Substitutions in a minibinder against a Bacillota ATPase domain protein

The site posed a mixed chemical problem: its helices carried methionine, isoleucine and leucine side chains alongside numerous carboxylates, so a binder had to cover nonpolar surface while accommodating charge. The target was a histidine kinase/HSP90-like ATPase domain-containing protein from Bacillota. All structures and outcomes described here were computed, not measured, and real binding may differ.

Target sequence: MNREKFNFIVPAKAENLSMVRLTTSAIASKSNFSIEKIEDLKLCISEICNIIIKSESSEVFNIEYFLESEEIEVSIVGLEKPKQELEDIEMSKMILKALIEDVTFSKDHIKIRLIV

Starting binder sequence (71 residues): SKKKLSDIEFAEEVIREVIRKISKYDVKDEQDIRKIAKEVLKEFSKDANPSQRAIAEKGLEFLVKRLREQR

Predicted starting complex, target first:
């Protein structure tokens, strides 16, 4: 099964969150995910974008999608050290971990993986 | 000897159950979401300490805010 890669880069602004969600939905729809799981993924990606905005860790949402028939991996990359540790960021992490079991917070990226 | 959940892990489980129910019943109305959140929190809090309950309450309020913002 071939792994497809998609790259999506837009300014890290709240006004672009709907575009990020639409792109995520379009890519995830190529696989066998339920509507419910796609909605969970979209909320997760939105929360990661909110973390980036609040922490000022990037000027852009630089998103890498890796798609297979039964799996999608999404990495938001190119992150710098957060300038602030805010309660809202910790709440966003809590929501992420509640939505997706496989989430990784690293120094320069945040990765989620969803399996059908 | 089951390990006790941390405050954050407890809140994550509460939030996960609320999300699961909202999705299962296709609930979109904020007041209905809040009712579900209250019911789930009450159920999970039977075995919770005050810190676990407080953090879960904050997390649920944050979730409701995010769901409102995405509408």
């Amino acid at each position: 099964m071939n792994r497809e890669k998609f790259n999506f880069i837009v300014p890290a602004k709240a006004e672009n969150l709907s575009m990020v969600r639409l792109t995520t939905s379009a890519i995830a729809s190529k696989s066998n995910f339920s509507i419910e799981k796609i909605e969970d993924l979209k909320l997760c990606i939105s929360e990661i974008c909110n973390i980036i905005i609040k922490s000022e860790s990037s000027e852009v949402f630089n998103i890498e999608y890796f798609l297979e028939s039964e799996e999608i991996e999404v990495s938001i990359v190119g992150l710098e050290k957060p300038k602030q540790e805010l309660e809202d960021i910790e709440m966003s992490k809590m929501i992420l971990k509640a939505l997706i079991e496989d989430v990784t917070f690293s120094k320069d990226h945040i990765k989620i993986r969803l399996i059908v | 000897s089951k390990k006790k959940l941390s405050d954050i892990e407890f809140a994550e489980e509460v939030i996960r159950e609320v999300i699961r129910k909202i999705s299962k019943y296709d609930v979109k109305d904020e007041q209905d979401i809040r009712k579900i959140a209250k019911e789930v929190l009450k159920e999970f809090s039977k075995d919770a300490n005050p810190s676990q309950r407080a953090i879960a309450e904050k997390g649920l309020e944050f979730l409701v805010k995010r769901l409102r913002e995405q509408r």

In the starting model, binder helix 1 lay along target Met94, Lys97, Ala98 and Leu99, while helix 3 met target Glu47, Glu87, Asp88, Met91 and Ile95. Each mutant was made from, and compared with, the best design so far. All substitutions were in the binder.

(1) I15V shortened Ile15 of helix 1, which touched target Met94 and Ala98. The change was predicted to be inconsequential and was not kept. Val15 reached only Ala98, and binder Lys58 lost contact with target Met91. Neighboring binder residues also covered Met94, which may explain the tolerance.

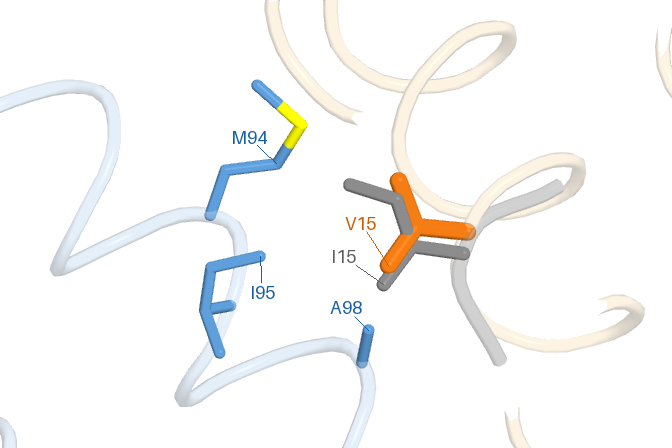
I15V beside target Met94, Ile95 and Ala98, with the old side chain gray, the new one orange and target residues blue. In every panel, a dashed line is a polar contact in that particular model; the description keeps to bonds found in a majority of the models.

(2) L67W enlarged Leu67 of helix 3, which grazed target Leu43. The predicted effect was to weaken binding, and leucine stayed. Trp67 found no lasting contact, and the salt bridge from binder Lys58 to target Glu87 disappeared. The bulky indole may have disturbed the seating of helix 3.

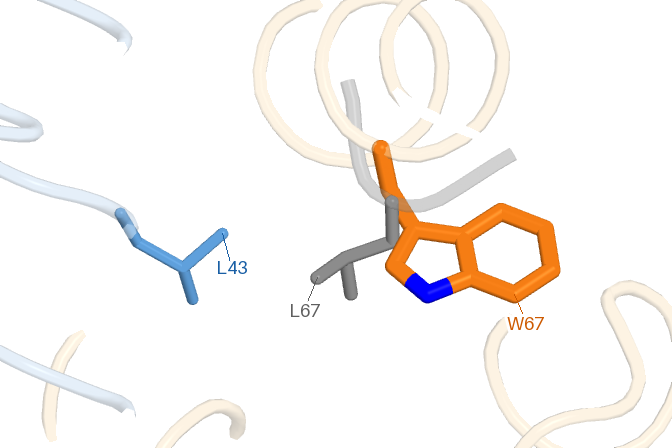
L67W beside target Leu43.

(3) E12I replaced Glu12 of helix 1, which rested against target Met94 and Lys97. It left the design a stronger predicted binder and was carried forward. Ile12 kept those contacts and added Ala98; a branched hydrocarbon probably suited this largely nonpolar surface better than a carboxylate. Binder Ile8 and Ile55 now reached target Met94, and Ser23 reached target Glu36, although the Ile15 contact with Met94 and the Lys58 salt bridge were lost.

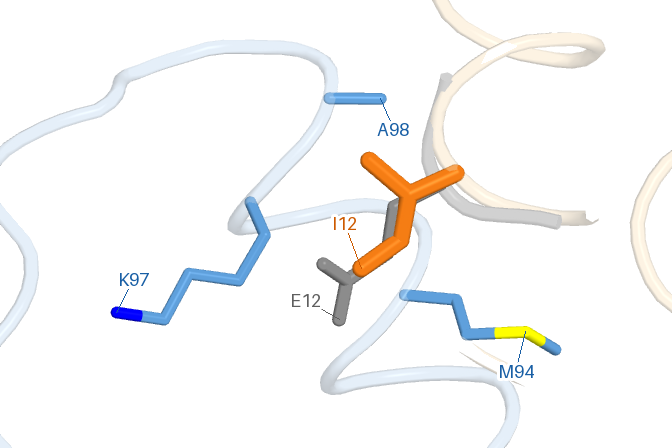
E12I beside target Met94, Lys97 and Ala98.

(4) R66Q neutralized Arg66 of helix 3, which lay against target Glu47 and formed a salt bridge with it. This mutant was predicted to be strongly detrimental and was discarded. It could not be placed reliably on the target, so its contacts were unknown. The charge pair may have helped to anchor the binder.

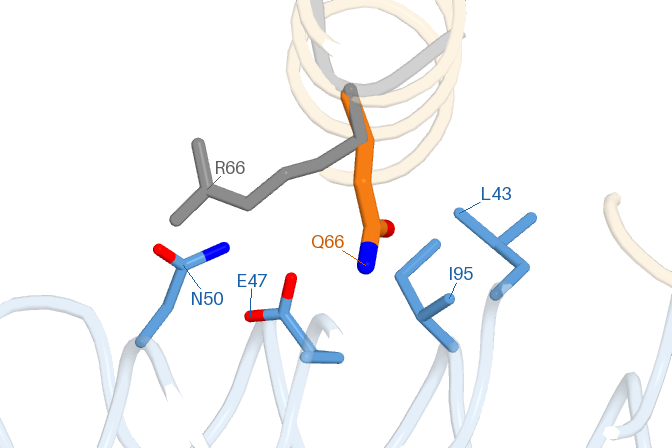
R66Q, superimposed on the earlier design's pose, beside target Leu43, Glu47, Asn50 and Ile95.

(5) S23R lengthened Ser23 of helix 1, which touched target Glu36. Its modelled effect was to strengthen binding, and it joined E12I in the best design so far. Arg23 retained Glu36 and formed a salt bridge with target Asp40, plausibly because a long cationic side chain could reach and complement this acidic patch. Binder Ile15 regained target Met94 and Lys58 regained its bridge to Glu87, while Phe62 lost Ile95.

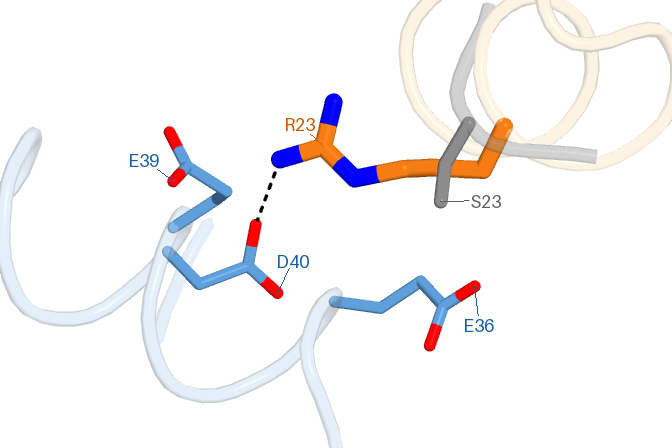
S23R beside target Glu36, Glu39 and Asp40.

(6) I8E and I19T made helix 1 more polar where Ile8 touched target Met94 and Ile19 touched target Leu99. The pair yielded a stronger predicted binder, and both were carried forward. Glu8 still met Met94 and added a salt bridge to target Lys97, while Thr19 kept Leu99. Binder Arg23 also reached target Glu39, and Phe62 recovered Ile95. The new charge pair might have helped, but neither substitution was tested alone.

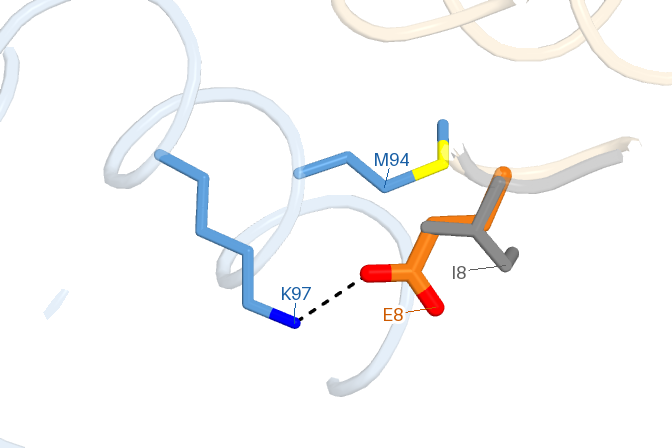
I8E beside target Met94 and Lys97.

(7) E61D shortened Glu61 of helix 3, which had no persistent target contact. The mutant was judged neutral for predicted binding and was not adopted. Asp61 likewise stayed clear of the target, so a shorter side chain of the same charge presumably mattered little.

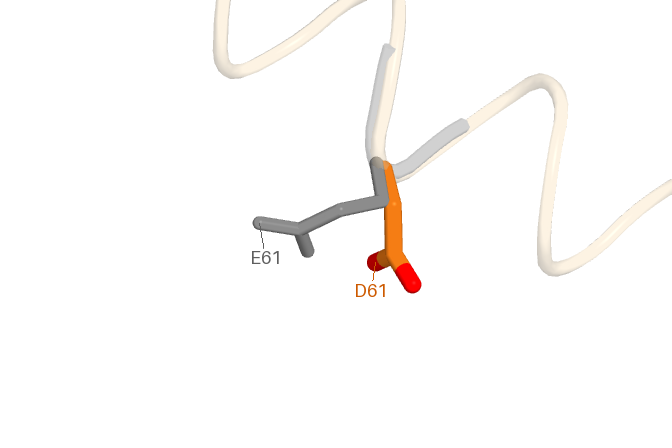
E61D, with no target residue near enough to be drawn.

(8) K35R and R66Q altered Lys35 of helix 2, which did not engage the target, and Arg66, which now touched target Asn50 besides pairing with Glu47. Together they greatly weakened predicted binding, and neither was kept. Arg35 remained out of contact. Gln66 touched Glu47 and hydrogen-bonded to Asn50 but could not form the salt bridge, and binder Gln70 lost target Arg21. Given mutant 4, R66Q was the likelier cause.

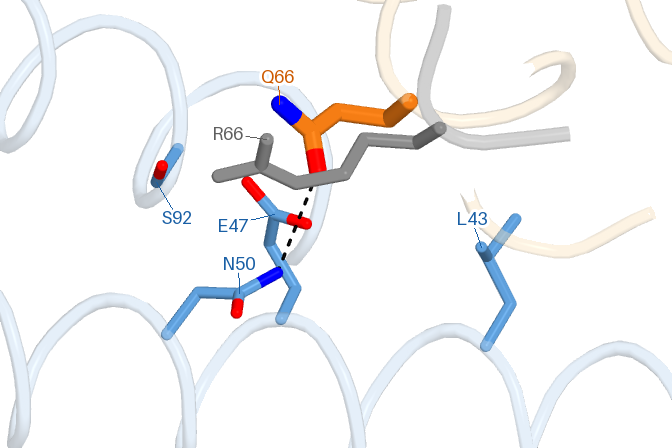
R66Q beside target Leu43, Glu47, Asn50 and Ser92.

(9) R66Q was next made alone in this background, again replacing the arginine that met target Glu47 and Asn50. It left a far weaker predicted binder and was rejected. Gln66 only brushed target Leu43 and Glu47. Binder Phe62 gained Glu47, but Thr19 lost target Leu99, Arg23 lost Glu39, and Lys58 lost its bridge to Glu87. R66Q was thus sufficient for a large predicted loss, apparently loosening both contacting helices.

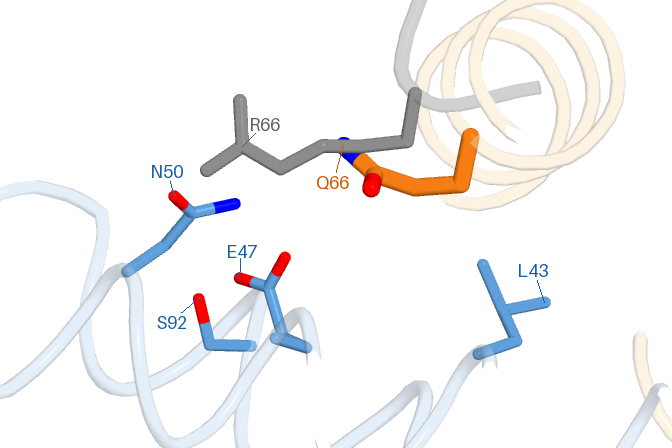
R66Q beside target Leu43, Glu47, Asn50 and Ser92.

(10) E69Q removed the charge from Glu69 of helix 3, which lay marginally in contact with target Arg21. The predicted consequence was negligible, and glutamate was retained. Gln69 made the same glancing contact, suggesting that the opposite charges had been too loosely associated to contribute much.

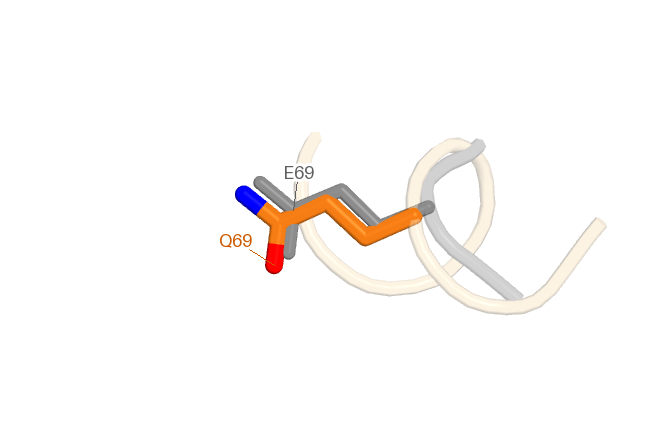
E69Q, with no target residue near enough to be drawn.

(11) R23Y exchanged Arg23, which touched target Glu36 and Glu39 and paired with Asp40, for an aromatic residue. The computed effect was to weaken binding sharply, so arginine stayed. Tyr23 lay against all of these acidic residues and hydrogen-bonded to Asp40. Since neutral serine and tyrosine both fared worse than arginine, positive charge seemed to matter more here than surface coverage.

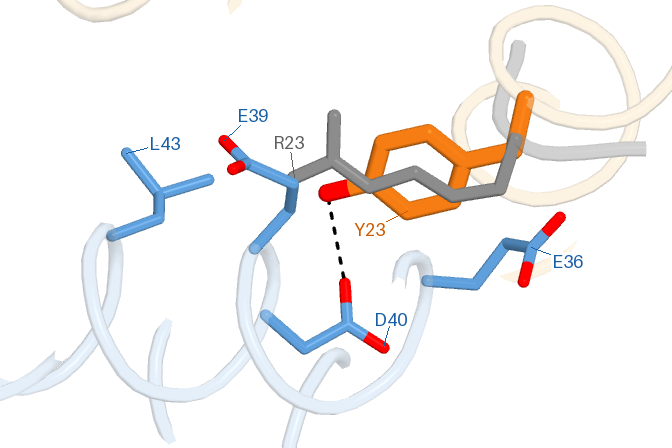
R23Y beside target Glu36, Glu39, Asp40 and Leu43.

(12) D47Q and E69Q neutralized binder Asp47, a loop residue without lasting target contact, and Glu69, at the fringe of target Arg21. They left an about equally good predicted binder and were not carried forward. Gln47 stayed off the target and Gln69 still skimmed Arg21, consistent with both positions being peripheral.

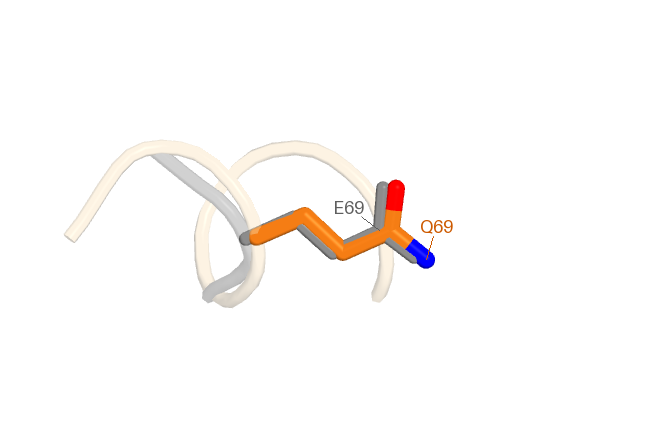
E69Q, with no target residue near enough to be drawn.

(13) K65R changed Lys65 of helix 3, which had no regular partner on the target. The mutant was predicted to bind about as well as before, and lysine was kept. Arg65 did form a salt bridge with target Asp88, so the contacts did not explain the result; an exposed ion pair may scarcely repay the cost of displacing water.

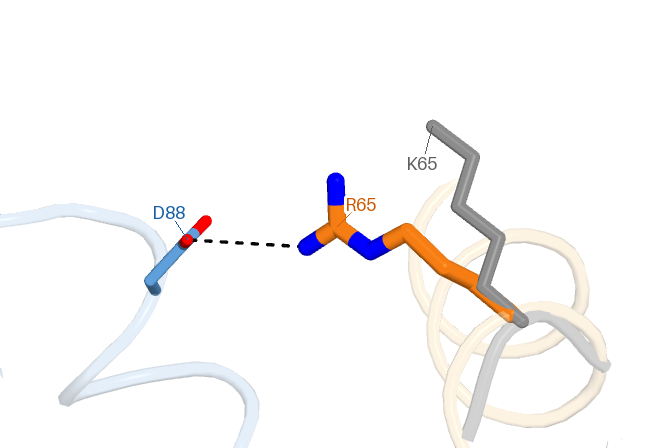
K65R beside target Asp88.

(14) K65R and R66Q were combined, replacing the unengaged Lys65 and the Arg66 that met target Glu47 and Asn50. Their effect was to reduce predicted binding severely, and both were dropped. Gln66 touched Glu47 without a salt bridge, and Arg65 made no stable contact. An adjacent arginine evidently could not stand in for Arg66, suggesting that the placement of the charge mattered.

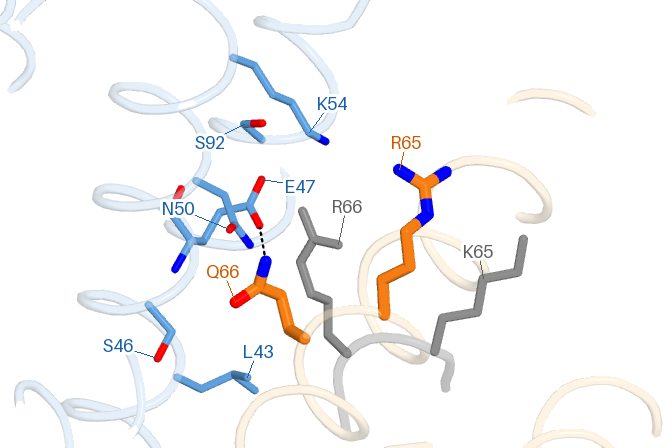
K65R and R66Q beside target Leu43, Ser46, Glu47, Asn50, Lys54 and Ser92.

(15) R66Q and Q70A altered helix 3 where Arg66 engaged target Glu47 and Asn50, and Gln70 rested on target Arg21. The result was a much weaker predicted binder, which was set aside. Gln66 touched Glu47 and hydrogen-bonded to Asn50, again apparently a poor replacement for the ion pair. Ala70 hardly reached Arg21, but its contribution was unresolved because R66Q alone was already so costly.

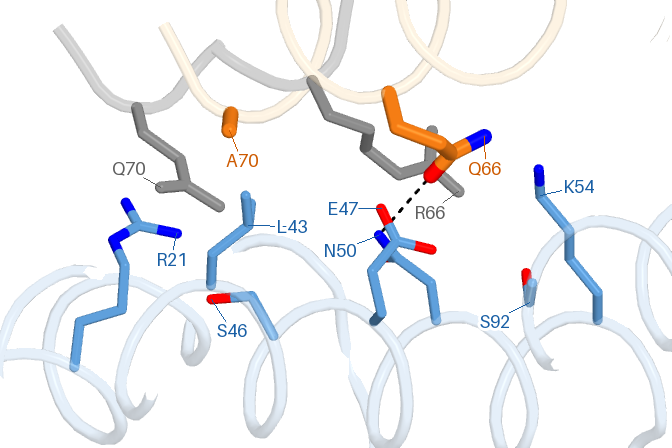
R66Q and Q70A beside target Arg21, Leu43, Glu47 and Asn50.

(16) L63V shortened Leu63 of helix 3, which contacted target Ile95. The prediction was strongly unfavorable, and leucine was retained. Val63 still touched Ile95, but binder Arg23 lost target Glu39, Arg66 lost Asn50, and Gln70 lost Arg21. Valine is smaller, β-branched and less suited to helices, so it may have shifted the helix that presented Arg66.

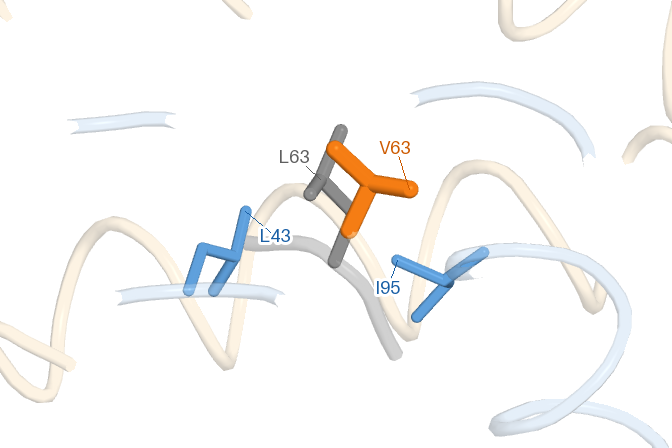
L63V beside target Leu43 and Ile95.

(17) R16I and E69M introduced nonpolar side chains. Arg16 of helix 1 had lain against target Ala98 and hydrogen-bonded to the backbone of Lys97 and Ala98, whereas Glu69 had only grazed target Arg21. The pair markedly weakened predicted binding and was not kept. Ile16 touched Ala98 without the hydrogen bonds, and Met69 had no consistent contact. Binder Arg23 lost target Glu36 and Glu39, and Arg66 lost Asn50. Because position 69 had tolerated glutamine, R16I seemed the likelier cause, although neither substitution was isolated.

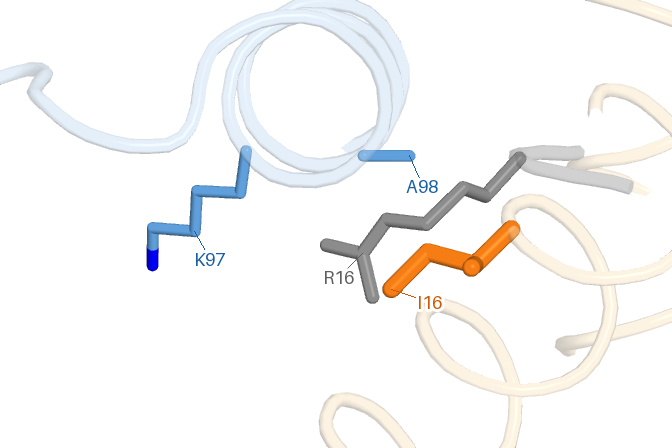
R16I beside target Lys97 and Ala98.

The best design overall was mutant 6, carrying I8E, E12I, I19T and S23R. Its interface was modelled with confidence, and its predicted binding was far better than that of the starting design.

Final binder sequence: SKKKLSDEEFAIEVIREVTRKIRKYDVKDEQDIRKIAKEVLKEFSKDANPSQRAIAEKGLEFLVKRLREQR

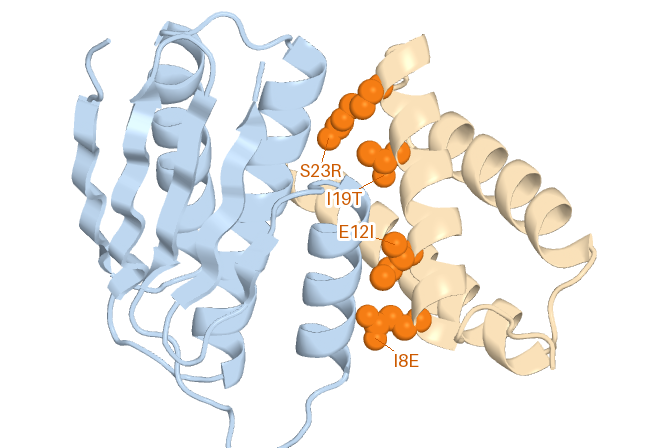
The final complex, with the target pale blue, the binder pale orange and side chains that differ from the start as orange spheres.

The predictions favored a nonpolar center flanked by well-placed charges. Binder Ala11, Ile12, Ile15 and Ile55 covered target Met94, while Phe62 and Leu63 covered target Ile95. Isoleucine was preferred to glutamate at position 12 and leucine to valine at 63, whereas 15 tolerated valine. Arginine was favored at 23, facing target Asp40, and at 66, facing target Glu47. Less direct evidence supported Arg16 against the target backbone, and Glu8 near target Lys97 together with Thr19 on Leu99. The changes tried at binder positions 47, 61 and 65, and glutamine at 69, offered no predicted gain. The predictions argued against tryptophan at 67, shortening Leu63, and trading the salt bridges of Arg23 or Arg66 for neutral hydrogen bonds.